Engineer: The target is a RelE/ParE family toxin from a type II toxin-antitoxin system in an Omnitrophica bacterium, possibly just one domain of it. The binder is a nanobody.

Target: MRNIVILPSFERSLKKLTPQEKKQTAESLETFNGMLAFGHFPTGLGFKKINHDKYELRVTIRLRVVMKIEGDACYLVLVGNHDEVRRYLRNYR

Starting nanobody: EVQLVESGGGLVQPGGSLRLSCVGSGRSLGRQQDGWYRQAPGQEPEFLARIMIWDSQRYADSVKGRFTISRDLAKSTVYLQMDYLKPEDTAVYYCNAMKSQIKSKAWGQGTQVTVSS

Here is the predicted structure of the unmutated complex.
């Protein structure tokens, strides 16, 4: 079973969100966490591979979570809009 | 290896109550978000409740008002108080932790709850 690990960068980005965005992010993460526990990634959850170890989970049309999957751990890196995600990826290949 | 161990499940009549416990040996206190899920046979897993570090408590709509999550940090124990139980609450209940930094087993093996007349 994969485990979710919350990084300080994710905590910092989450604090910037509105209460509604925090709620939407939490709901998406709980759905994702439940499906990870049973060994499959849901189609239609807006989950996609970005590069060899980075993945994106869409929370809303404007909000997504970047994660790094390594072994049995799924590290939550940041939550943000399209431009914030692109800026992160440019700086952290 | 650090493990989460659930207990407190069993058979209960409709309208009854149960309190589930989740004990984690070697767990760091205060820096994780503890929660509960359940899964009935042939169904997808269902989120129930979580204690958030940066937020209070979050509940699924299906259990809001009937279930209460709490924890005792001194005992490294998380609780799920379940009141007004219905046959639809019959499932295996799992505790889960979202941890900051250290990898360990974040899921228990589950405890069966059966609500039946």
């Amino acid at each position: 079973m994969r485990n979710i690990v919350i990084l300080p960068s994710f905590e910092r980005s989450l604090k910037k969100l509105t209460p509604q965005e925090k709620k939407q992010t939490a709901e998406s993460l709980e759905t994702f966490n439940g499906m990870l526990a049973f060994g499959h990634f849901p189609t239609g959850l807006g989950f996609k591979k970005i590069n060899h170890d980075k993945y994106e989970l869409r929370v809303t049309i404007r909000l997504r979570v970047v994660m790094k999957i390594e072994g049995d751990a799924c590290y939550l890196v940041l939550v943000g809009n399209h431009d914030e995600v692109r800026r992160y990826l440019r700086n952290y290949r | 290896e650090v493990q989460l161990v659930e207990s407190g499940g069993g058979l209960v009549q409709p309208g009854g109550s149960l309190r589930l416990s989740c004990v984690g040996s070697g767990r760091s206190l205060g820096r994780q978000q503890d929660g509960w899920y359940r899964q009935a046979p042939g169904q997808e897993p269902e989120f129930l409740a979580r204690i958030m570090i940066w937020d209070s408590q979050r509940y699924a709509d299906s259990v809001k008002g009937r279930f209460t999550i709490s924890r005792d940090l001194a005992k490294s124990t998380v609780y799920l108080q379940m009141d007004y139980l219905k046959p639809e609450d019959t499932a295996v209940y799992y505790c889960n932790a979202m941890k900051s930094q250290i990898k360990s087993k974040a899921w228990g093996q589950g405890t069966q709850v059966t609500v039946s007349s």

Where is the site?

Analyst: It spans the target's N-terminal strand, around Asn3 to Ile6, and neighbouring helices bearing Leu14, Glu30, Asn33 and Phe38. Numbering is sequential along each chain, without an antibody scheme. The structures are computed rather than measured, so every effect on binding is a prediction.

Engineer: So if I introduce aspartate in place of the binder's Asn96, does binding go down?

Analyst: Yes, it is predicted to drop sharply. Asn96, in CDR3, hydrogen-bonds to the target's Asn33, and with aspartate the binder finds no reliable pose. The shape is similar, so I suspect the negative charge, which arrives near the target's Glu30.

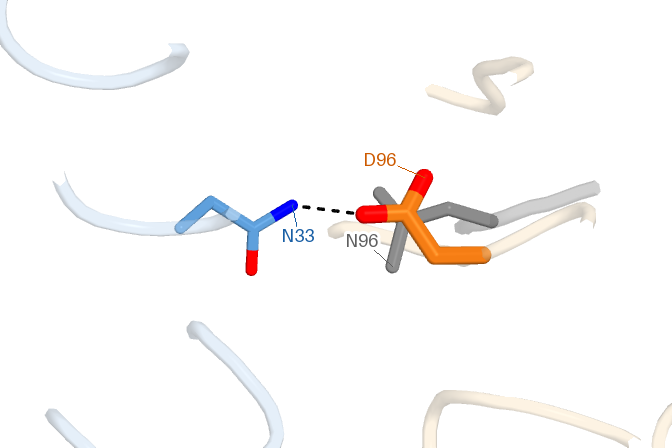
Aspartate in place of Asn96 beside the target's Asn33, with the old side chain gray, the new one orange and target residues blue. Each close-up shows one of several predicted models, with close polar atoms joined by dashes; the discussion ignores those that don't recur across predictions.

Engineer: I'm deciding whether to order the variant with methionine in place of Arg50. Does it bind better or worse than the baseline, still our starting design?

Analyst: Far worse, by prediction. Arg50, in CDR2, lies against the target's Glu30 and forms a salt bridge with it. With methionine, no convincing complex emerges. It is long but neutral, so the missing charge is the likely cause.

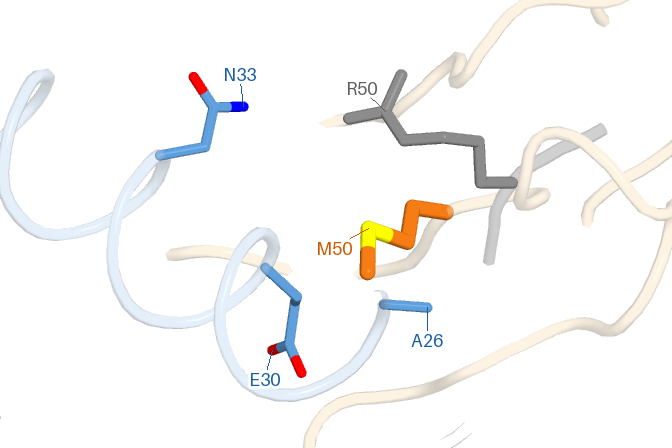
Methionine in place of Arg50, with the target's Ala26, Glu30 and Asn33.

Engineer: Would a variant with lysine in place of Arg58 and arginine in place of Lys103 outcompete the baseline?

Analyst: No, it is expected to lose badly. Arg58, in CDR2, rests on the target's Ala26, while Lys103, in CDR3, only grazes the target's Tyr75. Both changes preserve charge, yet the pose becomes uncertain, and I can't say which is responsible.

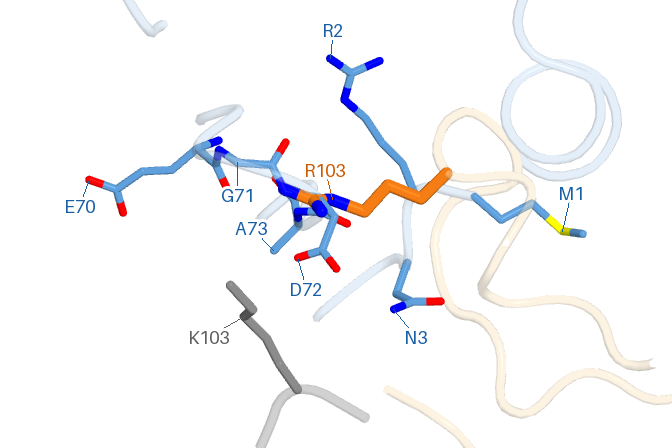
Arginine in place of Lys103, laid onto the earlier design's pose, near the target's Met1 to Asn3 and Glu70 to Ala73.

Engineer: Do tyrosine in place of Arg50 and threonine in place of Asn96 render the binder less effective?

Analyst: Yes, much less effective in the prediction. The original residues pair with the target's Glu30 and Asn33, and the variant has no dependable pose. Tyrosine cannot form a salt bridge and threonine has a shorter reach, so either could contribute.

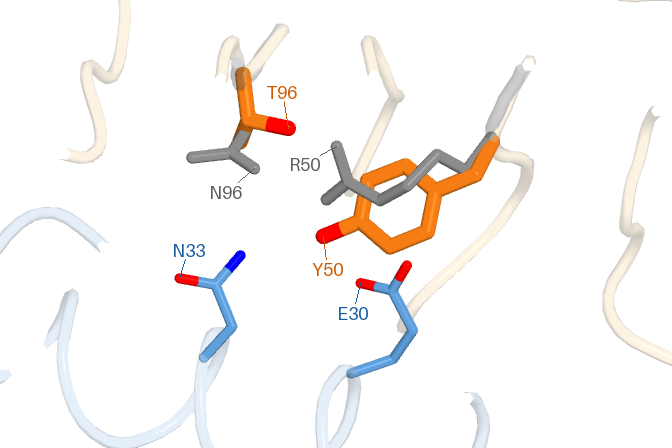
Tyrosine in place of Arg50 and threonine in place of Asn96, laid onto the earlier design's pose, with the target's Glu30 and Asn33.

Engineer: Are valine in place of Ala97 and isoleucine in place of Ser100 likely to make the binder stickier?

Analyst: Yes, it is predicted to be stickier, and this becomes the baseline. Both sit in CDR3. Position 97 has no lasting target contact either way. Ser100 only brushes the target's strand, whereas isoleucine packs against the target's Ile6 and Glu11.

The binder's Gln101 gains a backbone hydrogen bond to the target's Ile6 and contact with its Pro8. Meanwhile the binder's Lys99 loses its backbone bond to the target's Ile4, and Trp107 of the binder leaves the target's Asn33. Added nonpolar packing may help, but neither change can take the credit alone.

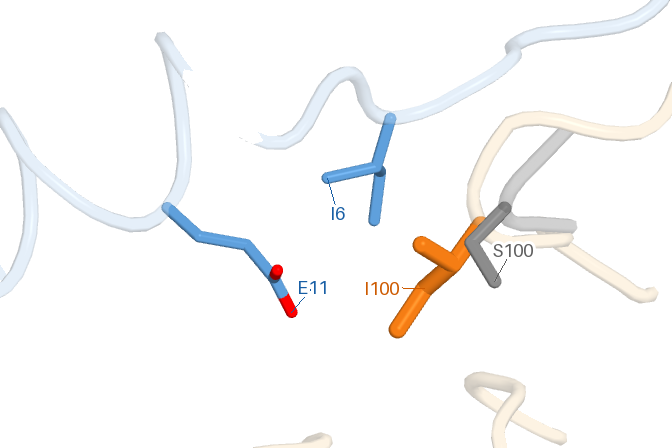
Isoleucine in place of Ser100, with the target's Ile6 and Glu11.

Engineer: Should I expect aspartate in place of Asn96, together with glycine in place of Ser104, to leave binding intact or change it?

Analyst: Expect it to change, much for the worse. Aspartate keeps the hydrogen bond to the target's Asn33, and glycine keeps CDR3's backbone bond to the target's Asn3. But the binder's Tyr37, Ile100 and Gln101 lose contacts with the target's Asn33, Glu11 and Ile6, respectively. The charge remains a suspect, though glycine might also loosen the loop.

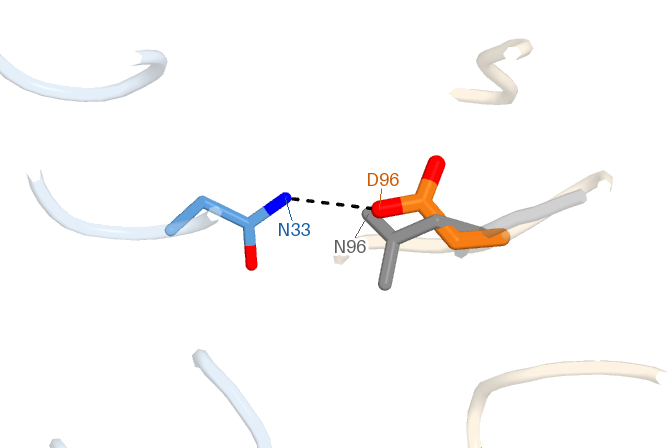
Aspartate in place of Asn96, with the target's Asn33.

Engineer: If I introduce isoleucine in place of Ala106, does binding go down?

Analyst: Yes, modelled binding falls steeply. Ala106, in CDR3, sits against the target's Asn3 and hydrogen-bonds to it through the backbone. With isoleucine the binder doesn't settle into a clear pose, perhaps because a branched side chain crowds that close approach.

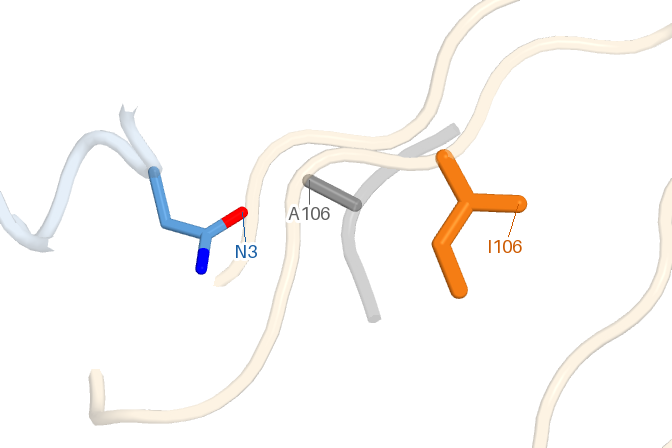
Isoleucine in place of Ala106, with the target's Asn3.

Engineer: Suppose I order glutamine in place of Lys99. Does it bind better or worse than the baseline?

Analyst: Better; predicted binding improves, and the change is carried forward. Lys99 makes a backbone hydrogen bond with the target's Ile6. Glutamine keeps it, restores the backbone bond with the target's Ile4, and hydrogen-bonds to the target's Asn3. A neutral amide seems to help CDR3 lie along the target like an added sheet strand.

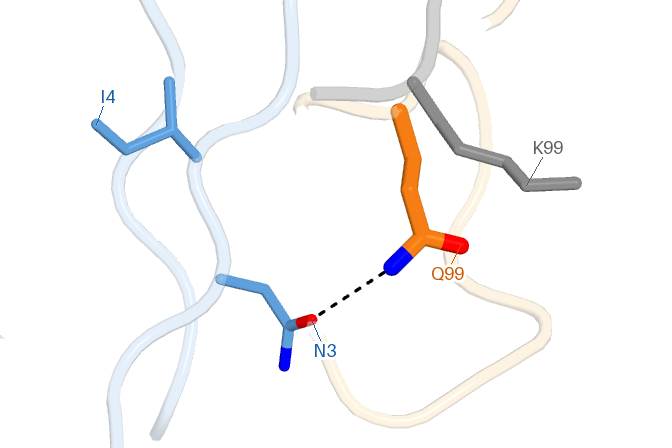
Glutamine in place of Lys99, with the target's Asn3 and Ile4.

Engineer: Would the variant with glutamine in place of Lys103 outcompete that baseline?

Analyst: Yes, the prediction says it would, so it becomes the baseline. Neither residue holds a consistent contact with the target. Over in CDR2, the binder's Trp54 gains packing against the target's Ile6 and Phe10. The effect looks indirect, and the contacts don't show how it arises.

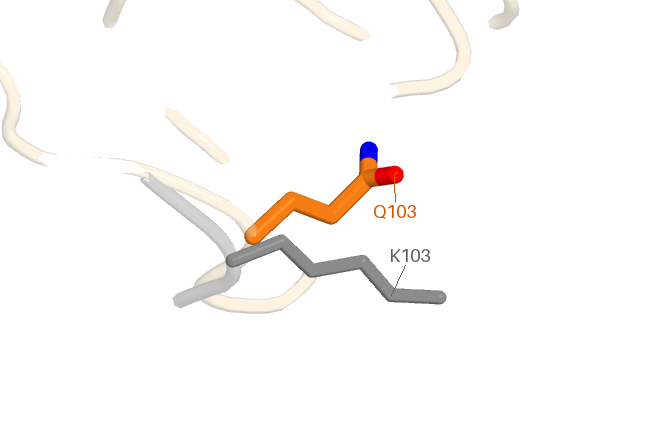
Glutamine in place of Lys103, with no target residue close enough to draw.

Engineer: Do serine in place of Ile53 and methionine in place of Trp54 make the binder less effective?

Analyst: No, it is computed to be about equally effective, and the baseline stays. Ile53 skims the target's Glu11, and Trp54 covers the target's Ile6, Phe10 and Leu14. Neither replacement keeps regular contact. The binder's Arg58 gains a salt bridge with the target's Glu30, which may compensate, or that hydrophobic patch may matter less than it appears.

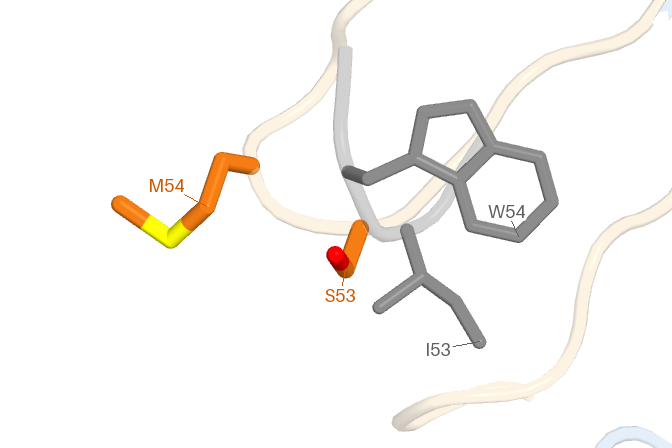
Methionine in place of Trp54 and serine in place of Ile53, with the old binder laid onto the new pose and no target residue close enough to draw.

Engineer: Is valine in place of Ile102 likely to make the binder stickier?

Analyst: No, predicted binding is about unchanged, so isoleucine stays. Ile102, in CDR3, packs against the target's Asn3 and Val5, while the shorter valine just reaches Val5. That packing apparently contributes little.

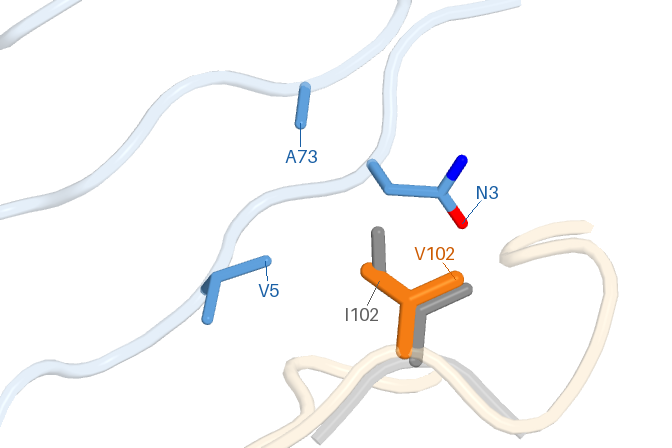
Valine in place of Ile102, with the target's Asn3, Val5 and Ala73.

Engineer: Should I expect tyrosine in place of Arg50 and glycine in place of Asn96 to leave binding intact?

Analyst: No, expect a large change for the worse. The side chains that bond to the target's Glu30 and Asn33 are both gone, and no trustworthy pose remains. The improved CDR3 apparently cannot cover for that combined loss.

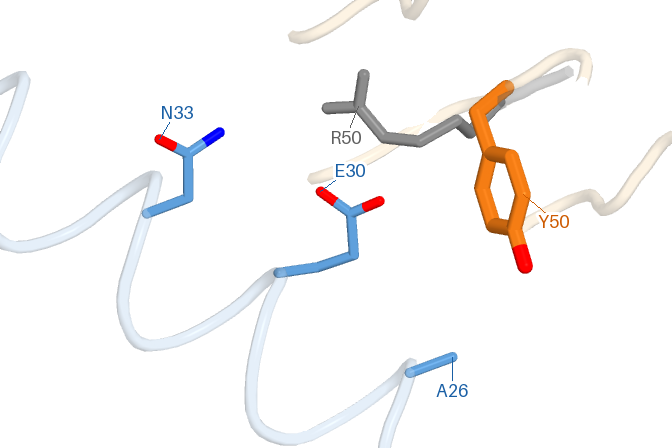
Tyrosine in place of Arg50, laid onto the earlier design's pose, with the target's Ala26, Glu30 and Asn33.

Engineer: So if I introduce histidine in place of Arg31, does binding go down?

Analyst: No, it holds steady in the prediction, and the baseline stands. Arg31, in CDR1, forms a salt bridge with the target's Glu11. Histidine has no persistent contact, and the binder's Trp54 slips off the target's Ile6 and Phe10. This bridge seems dispensable, perhaps because water readily satisfies the charges.

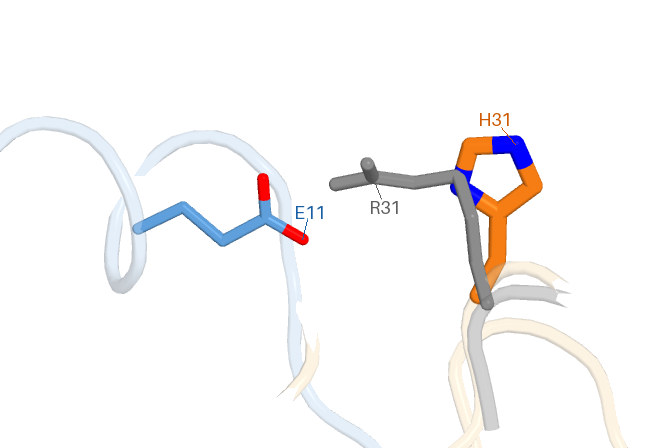
Histidine in place of Arg31, with the target's Glu11.

Engineer: I'm weighing an order for tyrosine in place of Ile102. Better or worse than the baseline?

Analyst: Worse; predicted binding drops. Tyrosine keeps isoleucine's contacts with the target's Asn3 and Val5, reaches the target's Asp72 and Ala73, and hydrogen-bonds to that aspartate. However, the binder's Gln99 loses its hydrogen bond to the target's Asn3. The ring may disturb the loop's fit by more than its extra contacts repay.

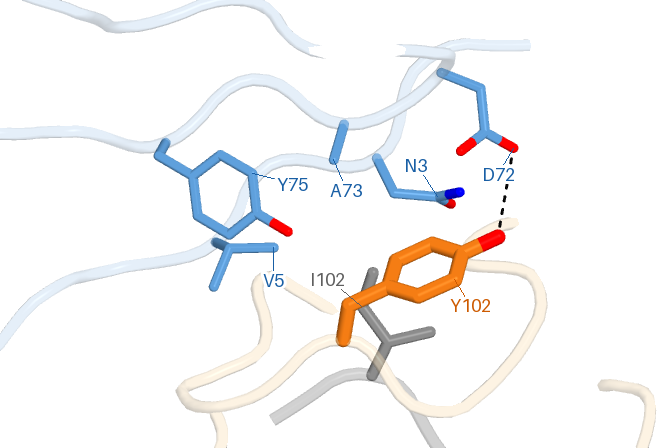
Tyrosine in place of Ile102, with the target's Asn3, Val5, Asp72, Ala73 and Tyr75.

Engineer: Would the variant with valine in place of Arg50 outcompete the baseline?

Analyst: No, it is predicted to lose by a wide margin. Valine hardly reaches the target's Glu30, so the salt bridge goes. The binder's Tyr37 also loses a hydrogen bond to that glutamate, and its Trp54 leaves the target's Ile6 and Phe10.

The binder's Arg58 bridges to the target's Glu30 instead, and its Ile53 meets the target's Ile6, without rescuing the result. I infer that the positive charge works best from position 50.

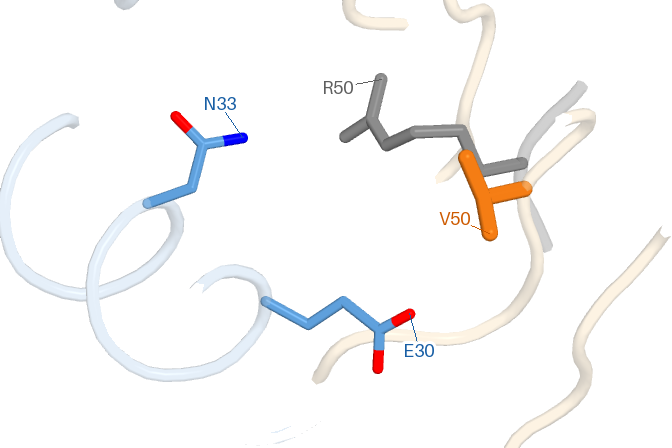
Valine in place of Arg50, with the target's Glu30 and Asn33.

Engineer: Do tyrosine in place of Arg50 and leucine in place of Gln99 render the binder less effective?

Analyst: Yes, far less effective as modelled, with no well-defined pose. Tyrosine gives up the charge facing the target's Glu30, and leucine lacks an amide for the target's Asn3, though its backbone could still pair with the strand. Losing Arg50 may suffice, so leucine's own effect is unknown.

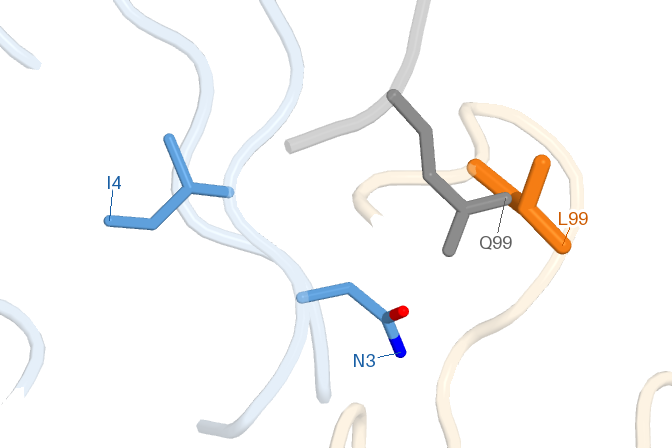
Leucine in place of Gln99, laid onto the earlier design's pose, with the target's Asn3 and Ile4.

Engineer: Is threonine in place of Arg31 likely to make the binder stickier?

Analyst: No, it is expected to bind about the same, and arginine stays. The salt bridge to the target's Glu11 disappears with nothing replacing it, and the binder's Trp54 loses the target's Phe10. As with histidine, those contacts look optional.

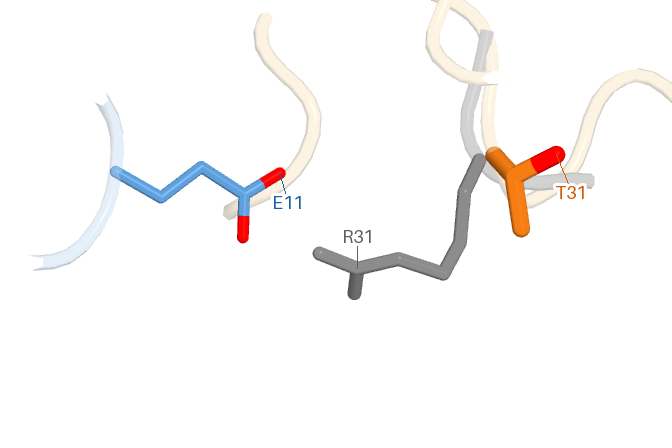
Threonine in place of Arg31, with the target's Glu11.

Engineer: Should I expect arginine in place of Ile100 to leave binding intact or change it?

Analyst: Expect it to stay intact, with the baseline retained. In this baseline, Ile100 only lightly touches the target's Val5, Ile6 and Glu11. Arginine packs against that glutamate and forms a salt bridge, while the binder's Trp54 loses the target's Phe10. Again, pairing with the target's Glu11 seems to add little.

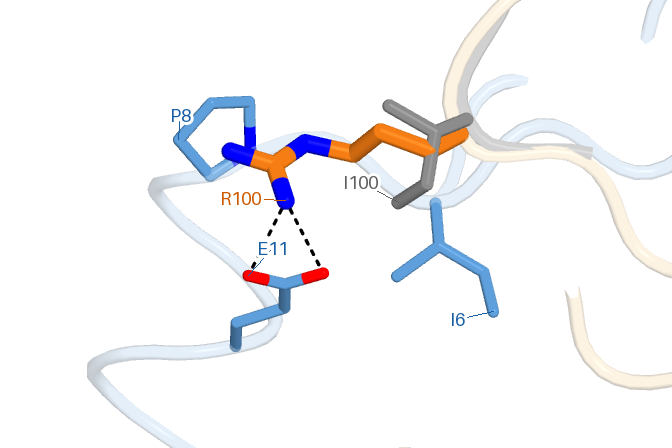
Arginine in place of Ile100, with the target's Ile6, Pro8 and Glu11.

Engineer: Which design comes out best overall?

Analyst: The one with valine in place of Ala97, glutamine in place of Lys99, isoleucine in place of Ser100 and glutamine in place of Lys103, all in CDR3. It is predicted to bind far better than the start, with a confidently modelled interface.

Its sequence: EVQLVESGGGLVQPGGSLRLSCVGSGRSLGRQQDGWYRQAPGQEPEFLARIMIWDSQRYADSVKGRFTISRDLAKSTVYLQMDYLKPEDTAVYYCNVMQIQIQSKAWGQGTQVTVSS

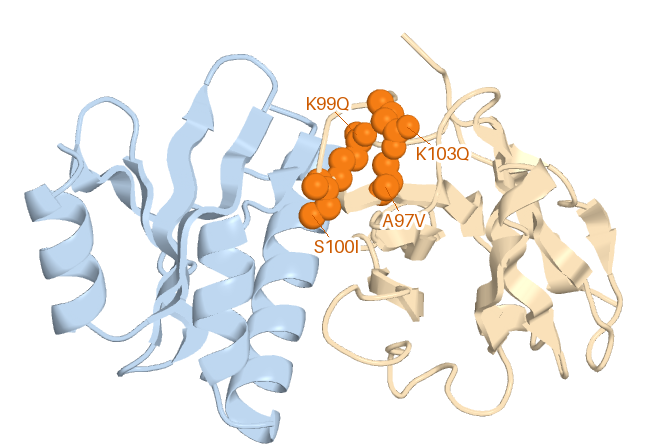
The whole final complex, with the target pale blue, the binder pale orange and side chains that differ from the start as orange spheres.

Engineer: What does this target want from a binder?

Analyst: The predictions favor arginine at binder position 50 facing the target's Glu30, and a neutral amide at 96 facing its Asn33. They favor CDR3 pairing with the backbone of the target's Ile4 and Ile6, with glutamine at 99 reaching its Asn3. The binder also does well with glutamine at 103, valine at 97 together with isoleucine at 100, a small residue at 106 and a modest aliphatic one at 102.

The binder's framework residues Tyr37, Pro45, Phe47 and Trp107 cover the target's helix from Glu30 to Phe38, though no variant tests them. Salt bridges to the target's Glu11 look negotiable. The things to avoid in the binder are a neutral residue at 50, aspartate at 96, isoleucine's bulk at 106 and tyrosine's ring at 102.